The binder covers a largely helical surface of a four helix bundle protein from Weeksellaceae, where a strip of aliphatic and aromatic side chains runs between charged and polar edges. All structures and binding outcomes described here are computed predictions, and none comes from an experiment.

Target sequence: MNTFQNLIVWQKSHELVLKIYEATKNFPKEEIYGITNQIRRASYSIPANIVEGRKKKTQKHKISFLSHSEGSLEEVKYFLILSKDLQYISNEIFLQLFNCAEEIGKLISGYEKFLKQNNKPNPL

Starting sequence of the 70-residue minibinder: GPKDITEKIVDALNDAMDLYRAYLAANPGPDPDIVEEFDSIAEAIFFQENDRTLNAAKRRLEALRRLVQQ

Backbone model:
Amino acid sequence: MNTFQNLIVWQKSHELVLKIYEATKNFPKEEIYGITNQIRRASYSIPANIVEGRKKKTQKHKISFLSHSEGSLEEVKYFLILSKDLQYISNEIFLQLFNCAEEIGKLISGYEKFLKQNNKPNPL
Amino acid sequence: GPKDITEKIVDALNDAMDLYRAYLAANPGPDPDIVEEFDSIAEAIFFQENDRTLNAAKRRLEALRRLVQQ
């Protein structure tokens, strides 16, 4: 039985989620249904889609889930920029979280490029 | 200083992609068994748990490199 909690890519993604929850803890209450909700949902979608994609049998399905993770990661990056510009997080916290997101992005992009390069026929 | 595990995984993925692209460029009708081995290696590299299992995947990549570049 494989546990996804041992995977480096999951651990890095999950760590980003925890850091985002901490960084957004004291956002203005007006943002509960705005930035706070949006960045938190985008953040936990990253590791969730990585784990789901791992279980798929076809490359097409794997690419779909990795693309969702990648899109969620870009959304996290956008909301980090917005949060910094609105002064909800310090520049130091912004750089820390953005660099974590960039690291995860390199992992996802590296594998996704490989899957998209494959010339094998689709199974169905 | 020494690379962390994330950098090692990214580097290994890039190395595998470089070899795969070179193989495809040299082989317009690629052997499906070799294509499948490239896919299996890339998946193993991406879903690594530690340095030991990453090094095992990299050894598979090196064996494949010798096969396709002989």
């Amino acid at each position: 039985m494989n546990t996804f909690q041992n995977l480096i890519v999951w651990q890095k993604s999950h760590e980003l989620v925890l850091k985002i929850y901490e960084a957004t803890k004291n956002f203005p209450k007006e943002e509960i249904y705005g930035i706070t909700n949006q960045i938190r949902r985008a953040s936990y979608s990253i590791p969730a889609n990585i784990v789901e994609g791992r279980k798929k049998k076809t490359q097409k399905h794997k690419i779909s889930f990795l693309s969702h993770s990648e899109g969620s990661l870009e959304e996290v990056k956008y909301f980090l920029i917005l949060s910094k510009d609105l002064q909800y997080i310090s520049n130091e916290i912004f750089l820390q979280l953005f660099n974590c997101a960039e690291e995860i992005g390199k992992l996802i992009s590296g594998y996704e490029k490989f899957l998209k390069q494959n010339n094998k026929p689709n199974p169905l | 200083g020494p690379k962390d595990i994330t950098e090692k995984i990214v580097d290994a993925l890039n190395d595998a992609m470089d070899l795969y692209r070179a193989y495809l460029a040299a082989n317009p009708g690629p052997d499906p068994d070799i294509v499948e081995e490239f896919d299996s290696i890339a998946e193993a590299i991406f879903f690594q748990e530690n340095d030991r299992t990453l090094n095992a995947a990299k050894r598979r990549l090196e064996a494949l490199r010798r096969l396709v570049q002989q």

Binder helix 1 lies along the target from E103 to N118. Helix 2 meets target Y111 and F114 and reaches across to R54 and K62, and the following loop runs beside target N6, L7 and I8. Every change is made in the binder. Each design is built from and compared with the reference, the highest-ranked sequence up to that point, which is initially the starting one.

Design 1 combines R21N in helix 1 with F46W in helix 2 and ranks far lower than the reference. N21 hydrogen bonds to target Q117, which the arginine only grazed. W46 keeps the phenylalanine's target partners, V9, L66, L107 and Y111, but neighbouring binder F47 loses contact with Y111. The larger indole may crowd this hydrophobic site, although the effects of the two changes cannot be separated.

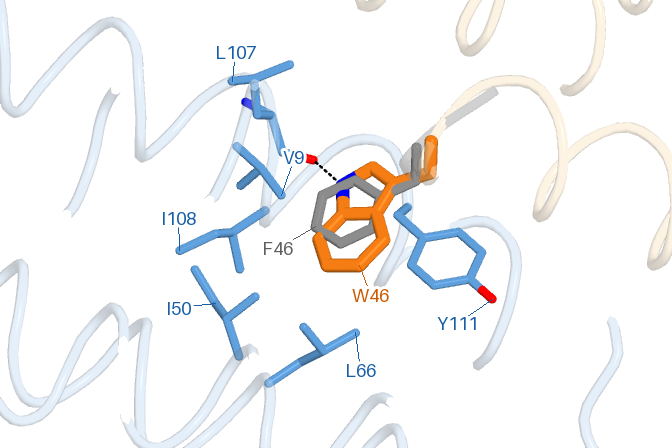
F46W among target V9, L66, L107 and Y111, with the old side chain in gray, the new one in orange and target residues in blue. Throughout, dashed lines are the polar contacts of just the one model drawn; the text goes by what most predictions agree on, which may be fewer bonds.

Design 2, F46Y, is predicted to be neutral. Tyrosine sits against the same target residues as phenylalanine, while binder F47 exchanges target Y111 for V9. The site appears to have room for a hydroxyl without rewarding it, and F46 stays.

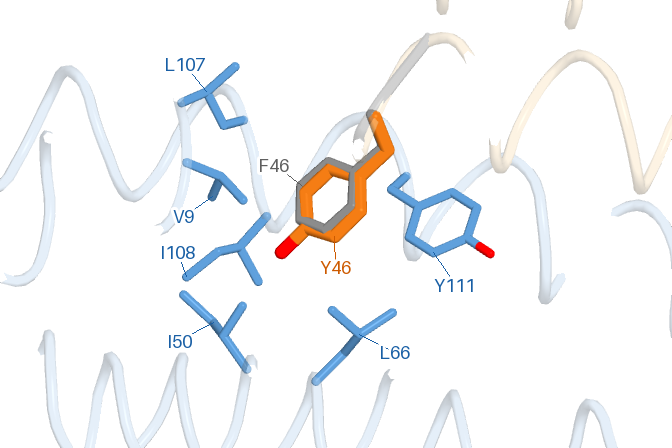
F46Y among target V9, L66, L107 and Y111.

Design 3 introduces D39H in helix 2, for a predicted gain. The aspartate formed hydrogen bonds to target Q59 and N118 and a salt bridge with K120. Histidine instead rests against target Q59 and F114, and binder Y20 gains a hydrogen bond to target N119. A mostly uncharged side chain may suit the edge of the aromatic patch better than a carboxylate, which is costly to strip of water. This design becomes the reference.

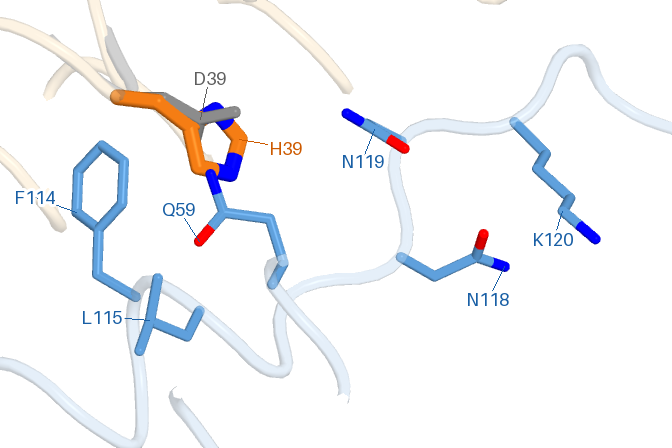
D39H near target Q59, F114, N118 and K120.

In design 4, F47H at the end of helix 2 is predicted to destabilize the complex. Histidine still meets target L7 and R54 but no longer reaches Y111. Its smaller, more polar ring is probably a poorer match for the leucine and the aliphatic stem of the arginine, and F47 is retained.

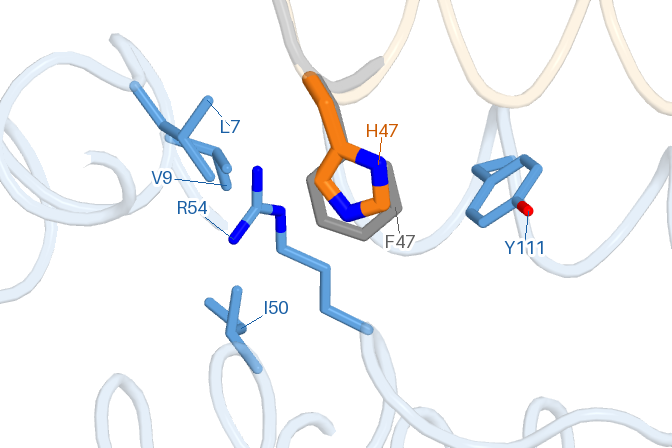
F47H beside target L7, R54 and Y111.

Design 5 pairs A42I with E43D, both in helix 2, and gives a large predicted loss. I42 lies against target Y111 and F114, as alanine did. D43 preserves the salt bridge with target K62 and adds a hydrogen bond to Y111. Elsewhere, binder L13 leaves target Y111, binder Y20 and L24 leave target N119, and binder Y20 and H39 gain contact with target N118. The branched isoleucine may wedge the helices away, or the shorter acid may pull them out of position; neither change is tested alone.

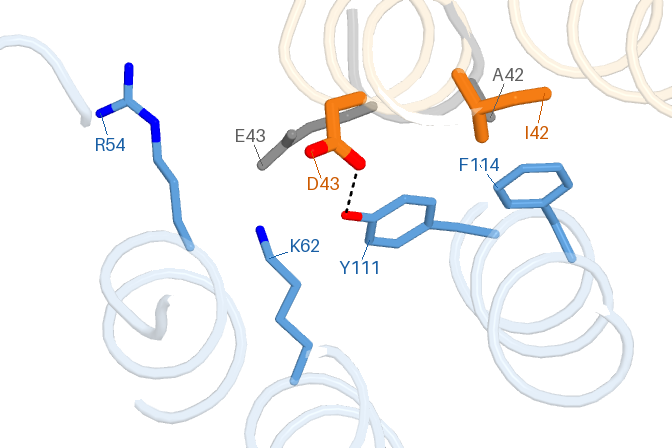
A42I and E43D with target R54, K62, Y111 and F114.

Design 6 carries Q48A in the loop after helix 2 and ranks higher. With either residue, the binder backbone hydrogen bonds to the backbone of target I8, so the contacts do not explain the gain. A48 joins H39 in the reference.

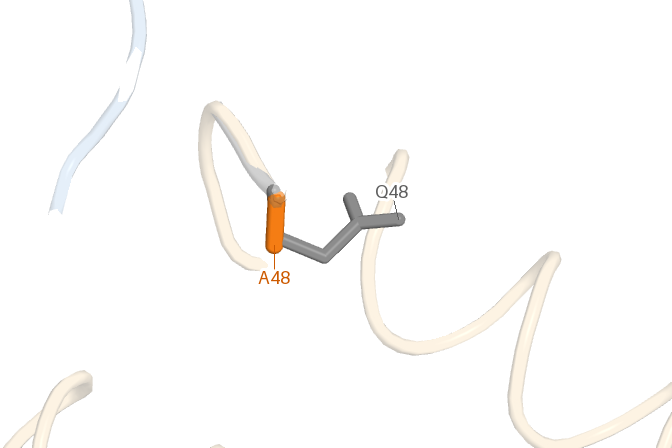
Q48A in the binder loop, with no target residue near enough to be drawn.

In design 7, M17R in helix 1 and H39N in helix 2 are together predicted to be beneficial. Like methionine, R17 lies along target K113 and F114, but a backbone hydrogen bond replaces the packing against Q117. N39 trades histidine's contact with target F114 for a hydrogen bond to N118. Binder Y20 also packs against and hydrogen bonds to target N118, and binder A16 meets target F114. Binder R21 loses a hydrogen bond to target Q117, and binder L24 leaves target N119. Better polar pairing around this end of the target helix may account for the gain, which cannot be assigned to either change. Both are carried forward.

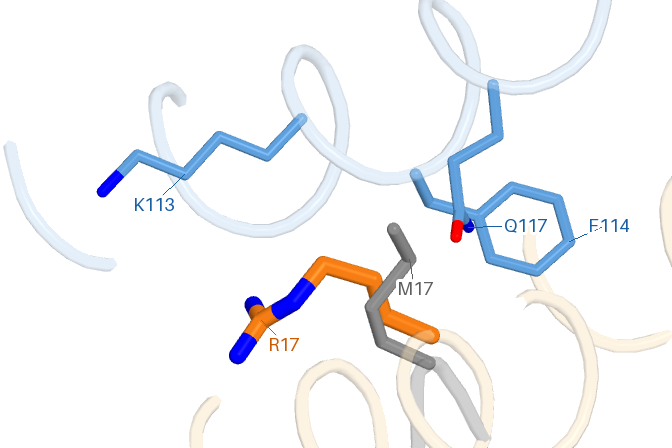
M17R alongside target K113, F114 and Q117.

Design 8, with T6V in helix 1, ranks level with the reference. Valine has nearly the shape of threonine and stays against target E103 and L107. It gives up the hydrogen bond to E103 and adds contact with target K12, effects that may offset each other. The reference keeps T6.

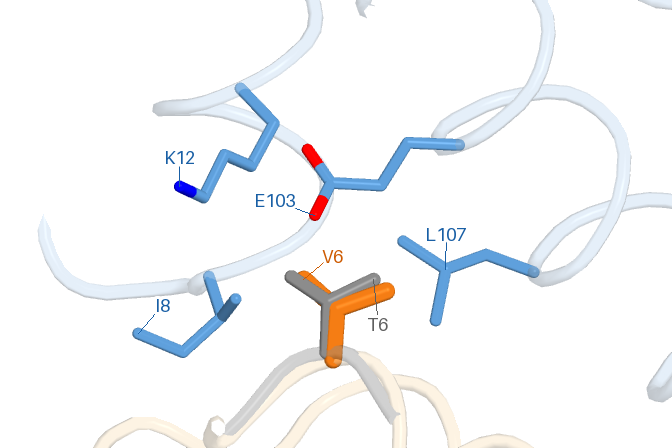
T6V near target K12, E103 and L107.

Design 9 combines R21Q and F47Y, with no predicted gain or loss. Q21 maintains arginine's backbone hydrogen bond to target Q117. Y47 keeps the ring against target L7, V9 and R54 and adds hydrogen bonds to the backbone of I50 and R54, while binder F46 gains contact with target I50. The new bonds may only repay the cost of taking the hydroxyl out of water. Neither change is adopted.

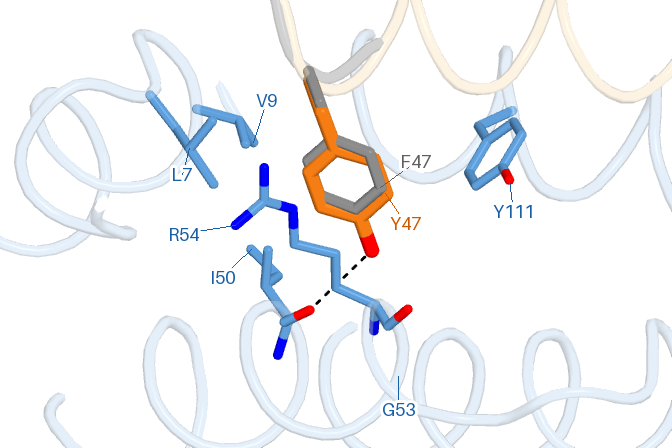
F47Y with target L7, V9, I50 and R54.

The loop change E49A, in design 10, is predicted to be tolerated. Alanine touches target N6 as glutamate did, and binder F47 picks up target I50. The carboxylate seems to contribute little here, and the reference is unchanged.

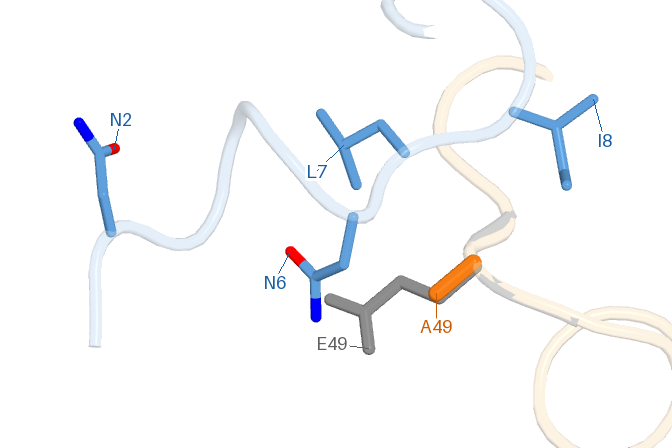
E49A next to target N6, L7 and I8.

Design 11 makes the change R17T and ranks about the same as the reference. Threonine rests against target K113, F114 and Q117, but the backbone hydrogen bonds from binder positions 17 and 21 to Q117 disappear, and binder R21 comes near the like charge of target K113. A long, basic side chain thus appears unnecessary at position 17, though R17 stays.

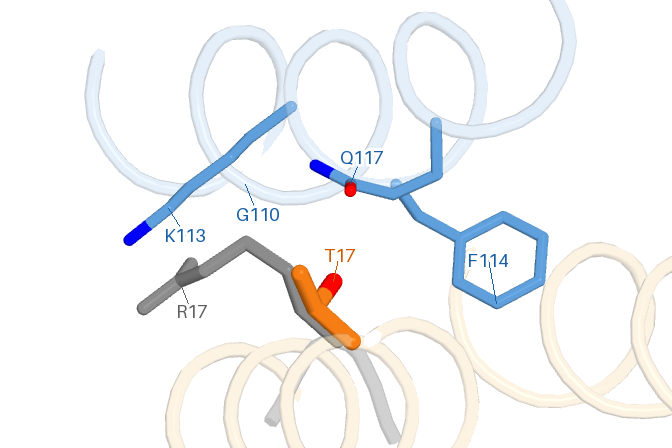
R17T facing target K113, F114 and Q117.

In design 12, I9L in helix 1 is predicted to be neutral. Both isomers cover target I8 and L107, suggesting that hydrophobic bulk matters more than the branch point. Binder D4 gains a salt bridge with target K12, while binder T6 loses its hydrogen bond to target E103 and binder L13 leaves target G110. The reference keeps I9.

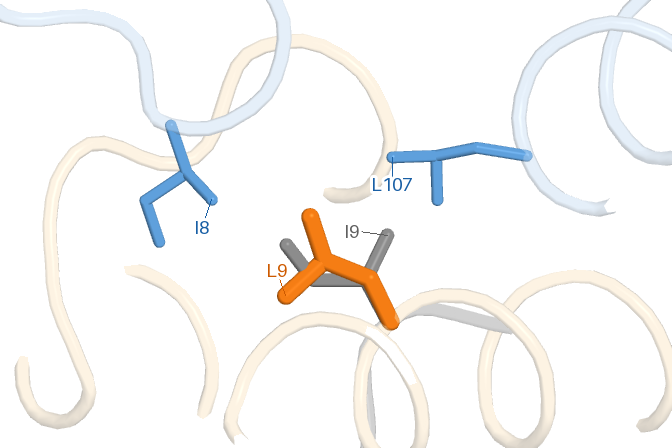
I9L against target I8 and L107.

Design 13 brings T6V and F47Y together and leaves the ranking essentially unchanged. V6 again exchanges the hydrogen bond to target E103 for contact with K12, and Y47 again bonds to the backbone of target I50 and R54. Binder N39 and F46 also reach target Q59 and I50, respectively. The added contacts bring no evident advantage, and the pair is not kept.

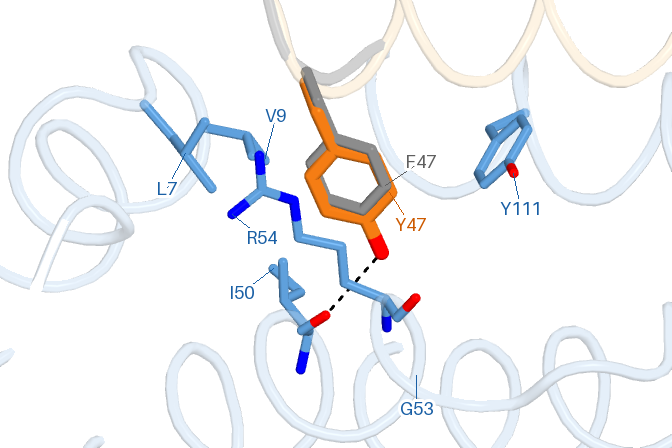
F47Y surrounded by target L7, V9, I50 and R54.

Design 14, E43L, is predicted to be deleterious. Glutamate formed a salt bridge from helix 2 to target K62, whereas leucine only brushes K62 and Y111. Binder N39 switches its hydrogen bond from target N118 to Q59, and target Q117 gains packing from binder R17 but loses its bond with binder R21. The likely cost is a lost charge pair with little hydrophobic burial in return.

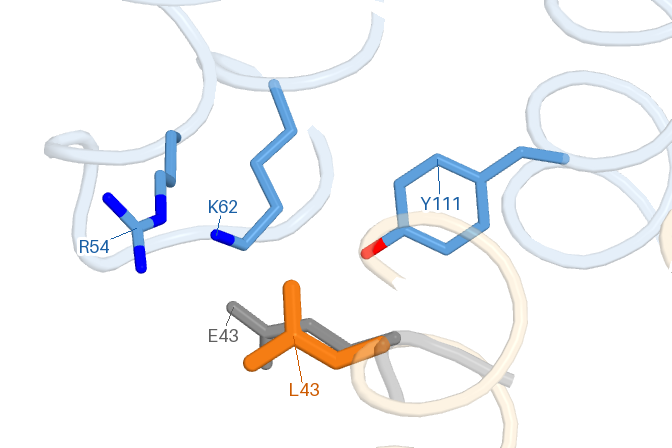
E43L near target R54, K62 and Y111.

With E43A, design 15 ranks lower than the reference. Alanine cannot pair with target K62 and scarcely reaches Y111. Binder R21 and L24 also lose interactions with target Q117, binder F47 leaves target V9, and binder R17 approaches the like charge of target K113. Losses with both a small and a large nonpolar residue point to the missing negative charge as the shared cause, and E43 is retained.

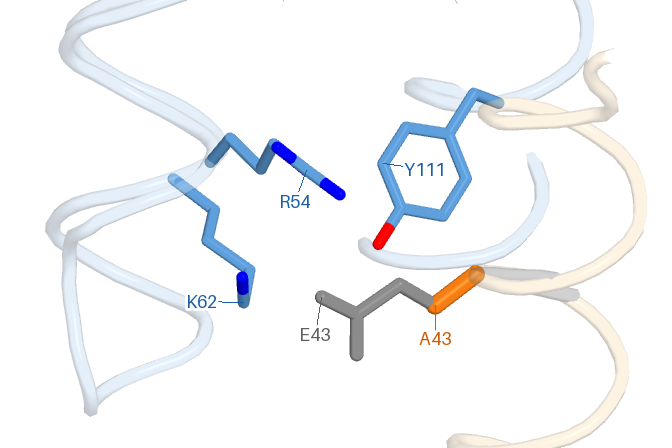
E43A near target R54, K62 and Y111.

Design 16 carries R21Q alone, which is predicted to be neutral. The backbone hydrogen bond to target Q117 persists, and binder R17 now also leans on that residue. The positive charge at position 21 appears dispensable, but the reference stays as it is.

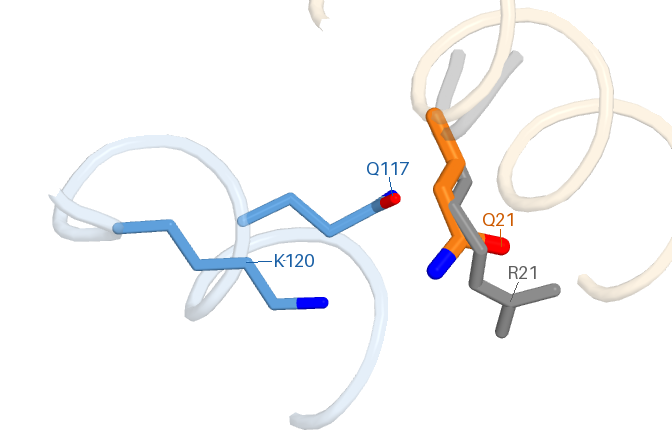
R21Q beside target Q117 and K120.

In design 17, F47M ranks on a par with the reference and is not adopted. Methionine holds target L7 and R54 but not V9, while binder E43 gains target Y111 and binder F46 loses target I108. Histidine at position 47 had the same partners as methionine yet ranked below its own reference, which suggests that hydrophobic character counts for more here than a ring.

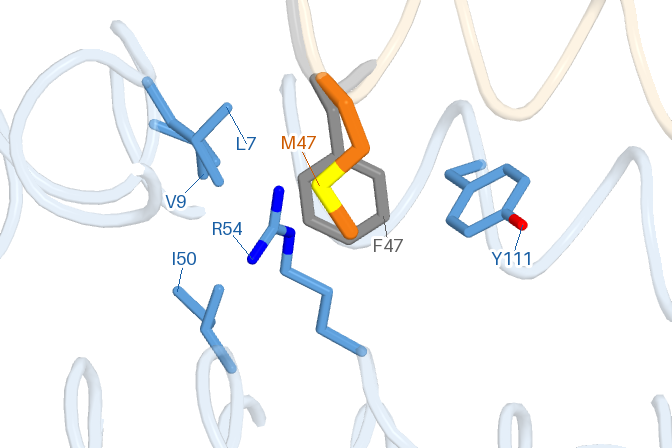
F47M with target L7, V9 and R54.

Design 18 combines T6N and R21E in helix 1, and the pair is predicted to be tolerated. The new asparagine keeps a hydrogen bond to target E103 and touches K12, giving up threonine's packing against E103 and L107. E21 loses the backbone hydrogen bond to target Q117 and makes only glancing contact, while binder R17 settles against Q117. Both positions seem permissive, and neither change is kept.

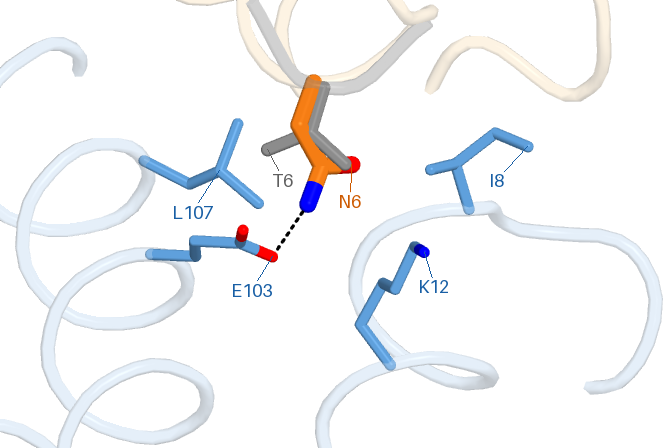
T6N near target K12, E103 and L107.

Design 19, with R17D and E49G, shows no appreciable predicted gain or loss. D17 remains against target K113 and F114, forming a salt bridge with K113 and a hydrogen bond to Q117, while G49 loses most of the contact with target N6. Binder F38 and N39 gain target F114 and Q59, respectively, but binder R21 loses its bond to target Q117 and nears the positive K113. These effects may cancel, and the reference stands.

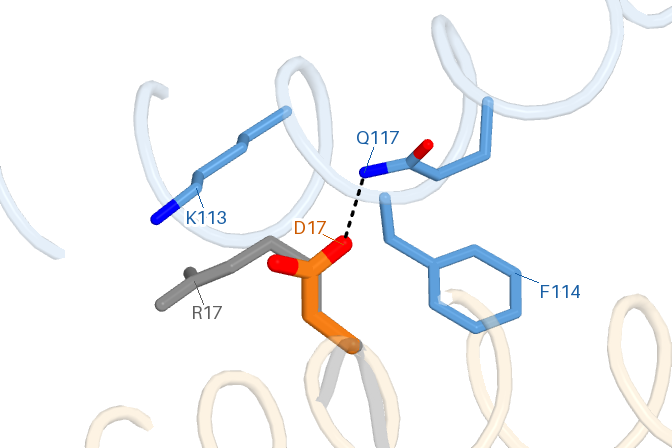
R17D alongside target K113, F114 and Q117.

The best design overall is design 7, which differs from the start by M17R, D39N and Q48A. It ranks far higher than the starting binder, and its interface is predicted with confidence.

Final sequence: GPKDITEKIVDALNDARDLYRAYLAANPGPDPDIVEEFNSIAEAIFFAENDRTLNAAKRRLEALRRLVQQ

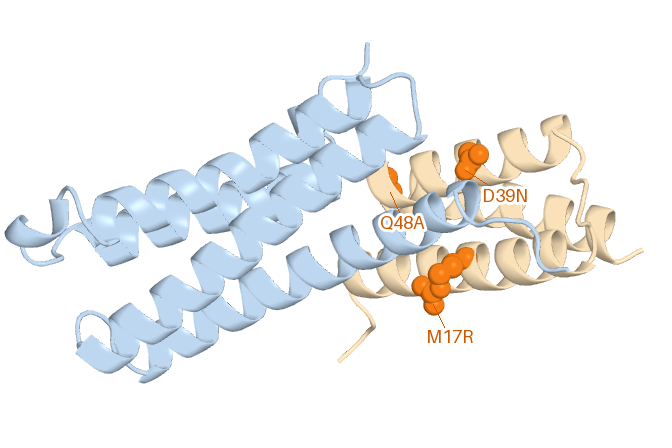
The whole final complex, with the target in pale blue, the binder in pale orange and the side chains that differ from the start as orange spheres.

The predictions favor a binder that lays hydrophobic side chains along the target's central strip and meets its edges with polar ones. In helix 1, binder I5, I9 and V10 cover the patch around target I8 and L107, and binder L13, A16 and Y20 continue over target Y111 and F114. Of these, only position 9 is varied, and it also accepts leucine. In helix 2, the models favor phenylalanine or tyrosine at position 46 and a large, mostly nonpolar side chain at 47, whether phenylalanine, tyrosine or methionine.

At the edges, they favor glutamate at binder position 43 to pair with target K62, and histidine or asparagine over aspartate at binder position 39, although asparagine is introduced only together with M17R. Alanine is preferred to glutamine at binder position 48, where the backbone makes the contact. Binder positions 6, 17, 21 and 49 accept varied chemistry, and extra hydrogen bonds do not by themselves raise the ranking. The predictions argue against histidine at 47 and nonpolar residues at 43. The largest predicted losses come from F46W with R21N and A42I with E43D, pairs that both add bulk beside target Y111, so enlarging the side chains there calls for caution.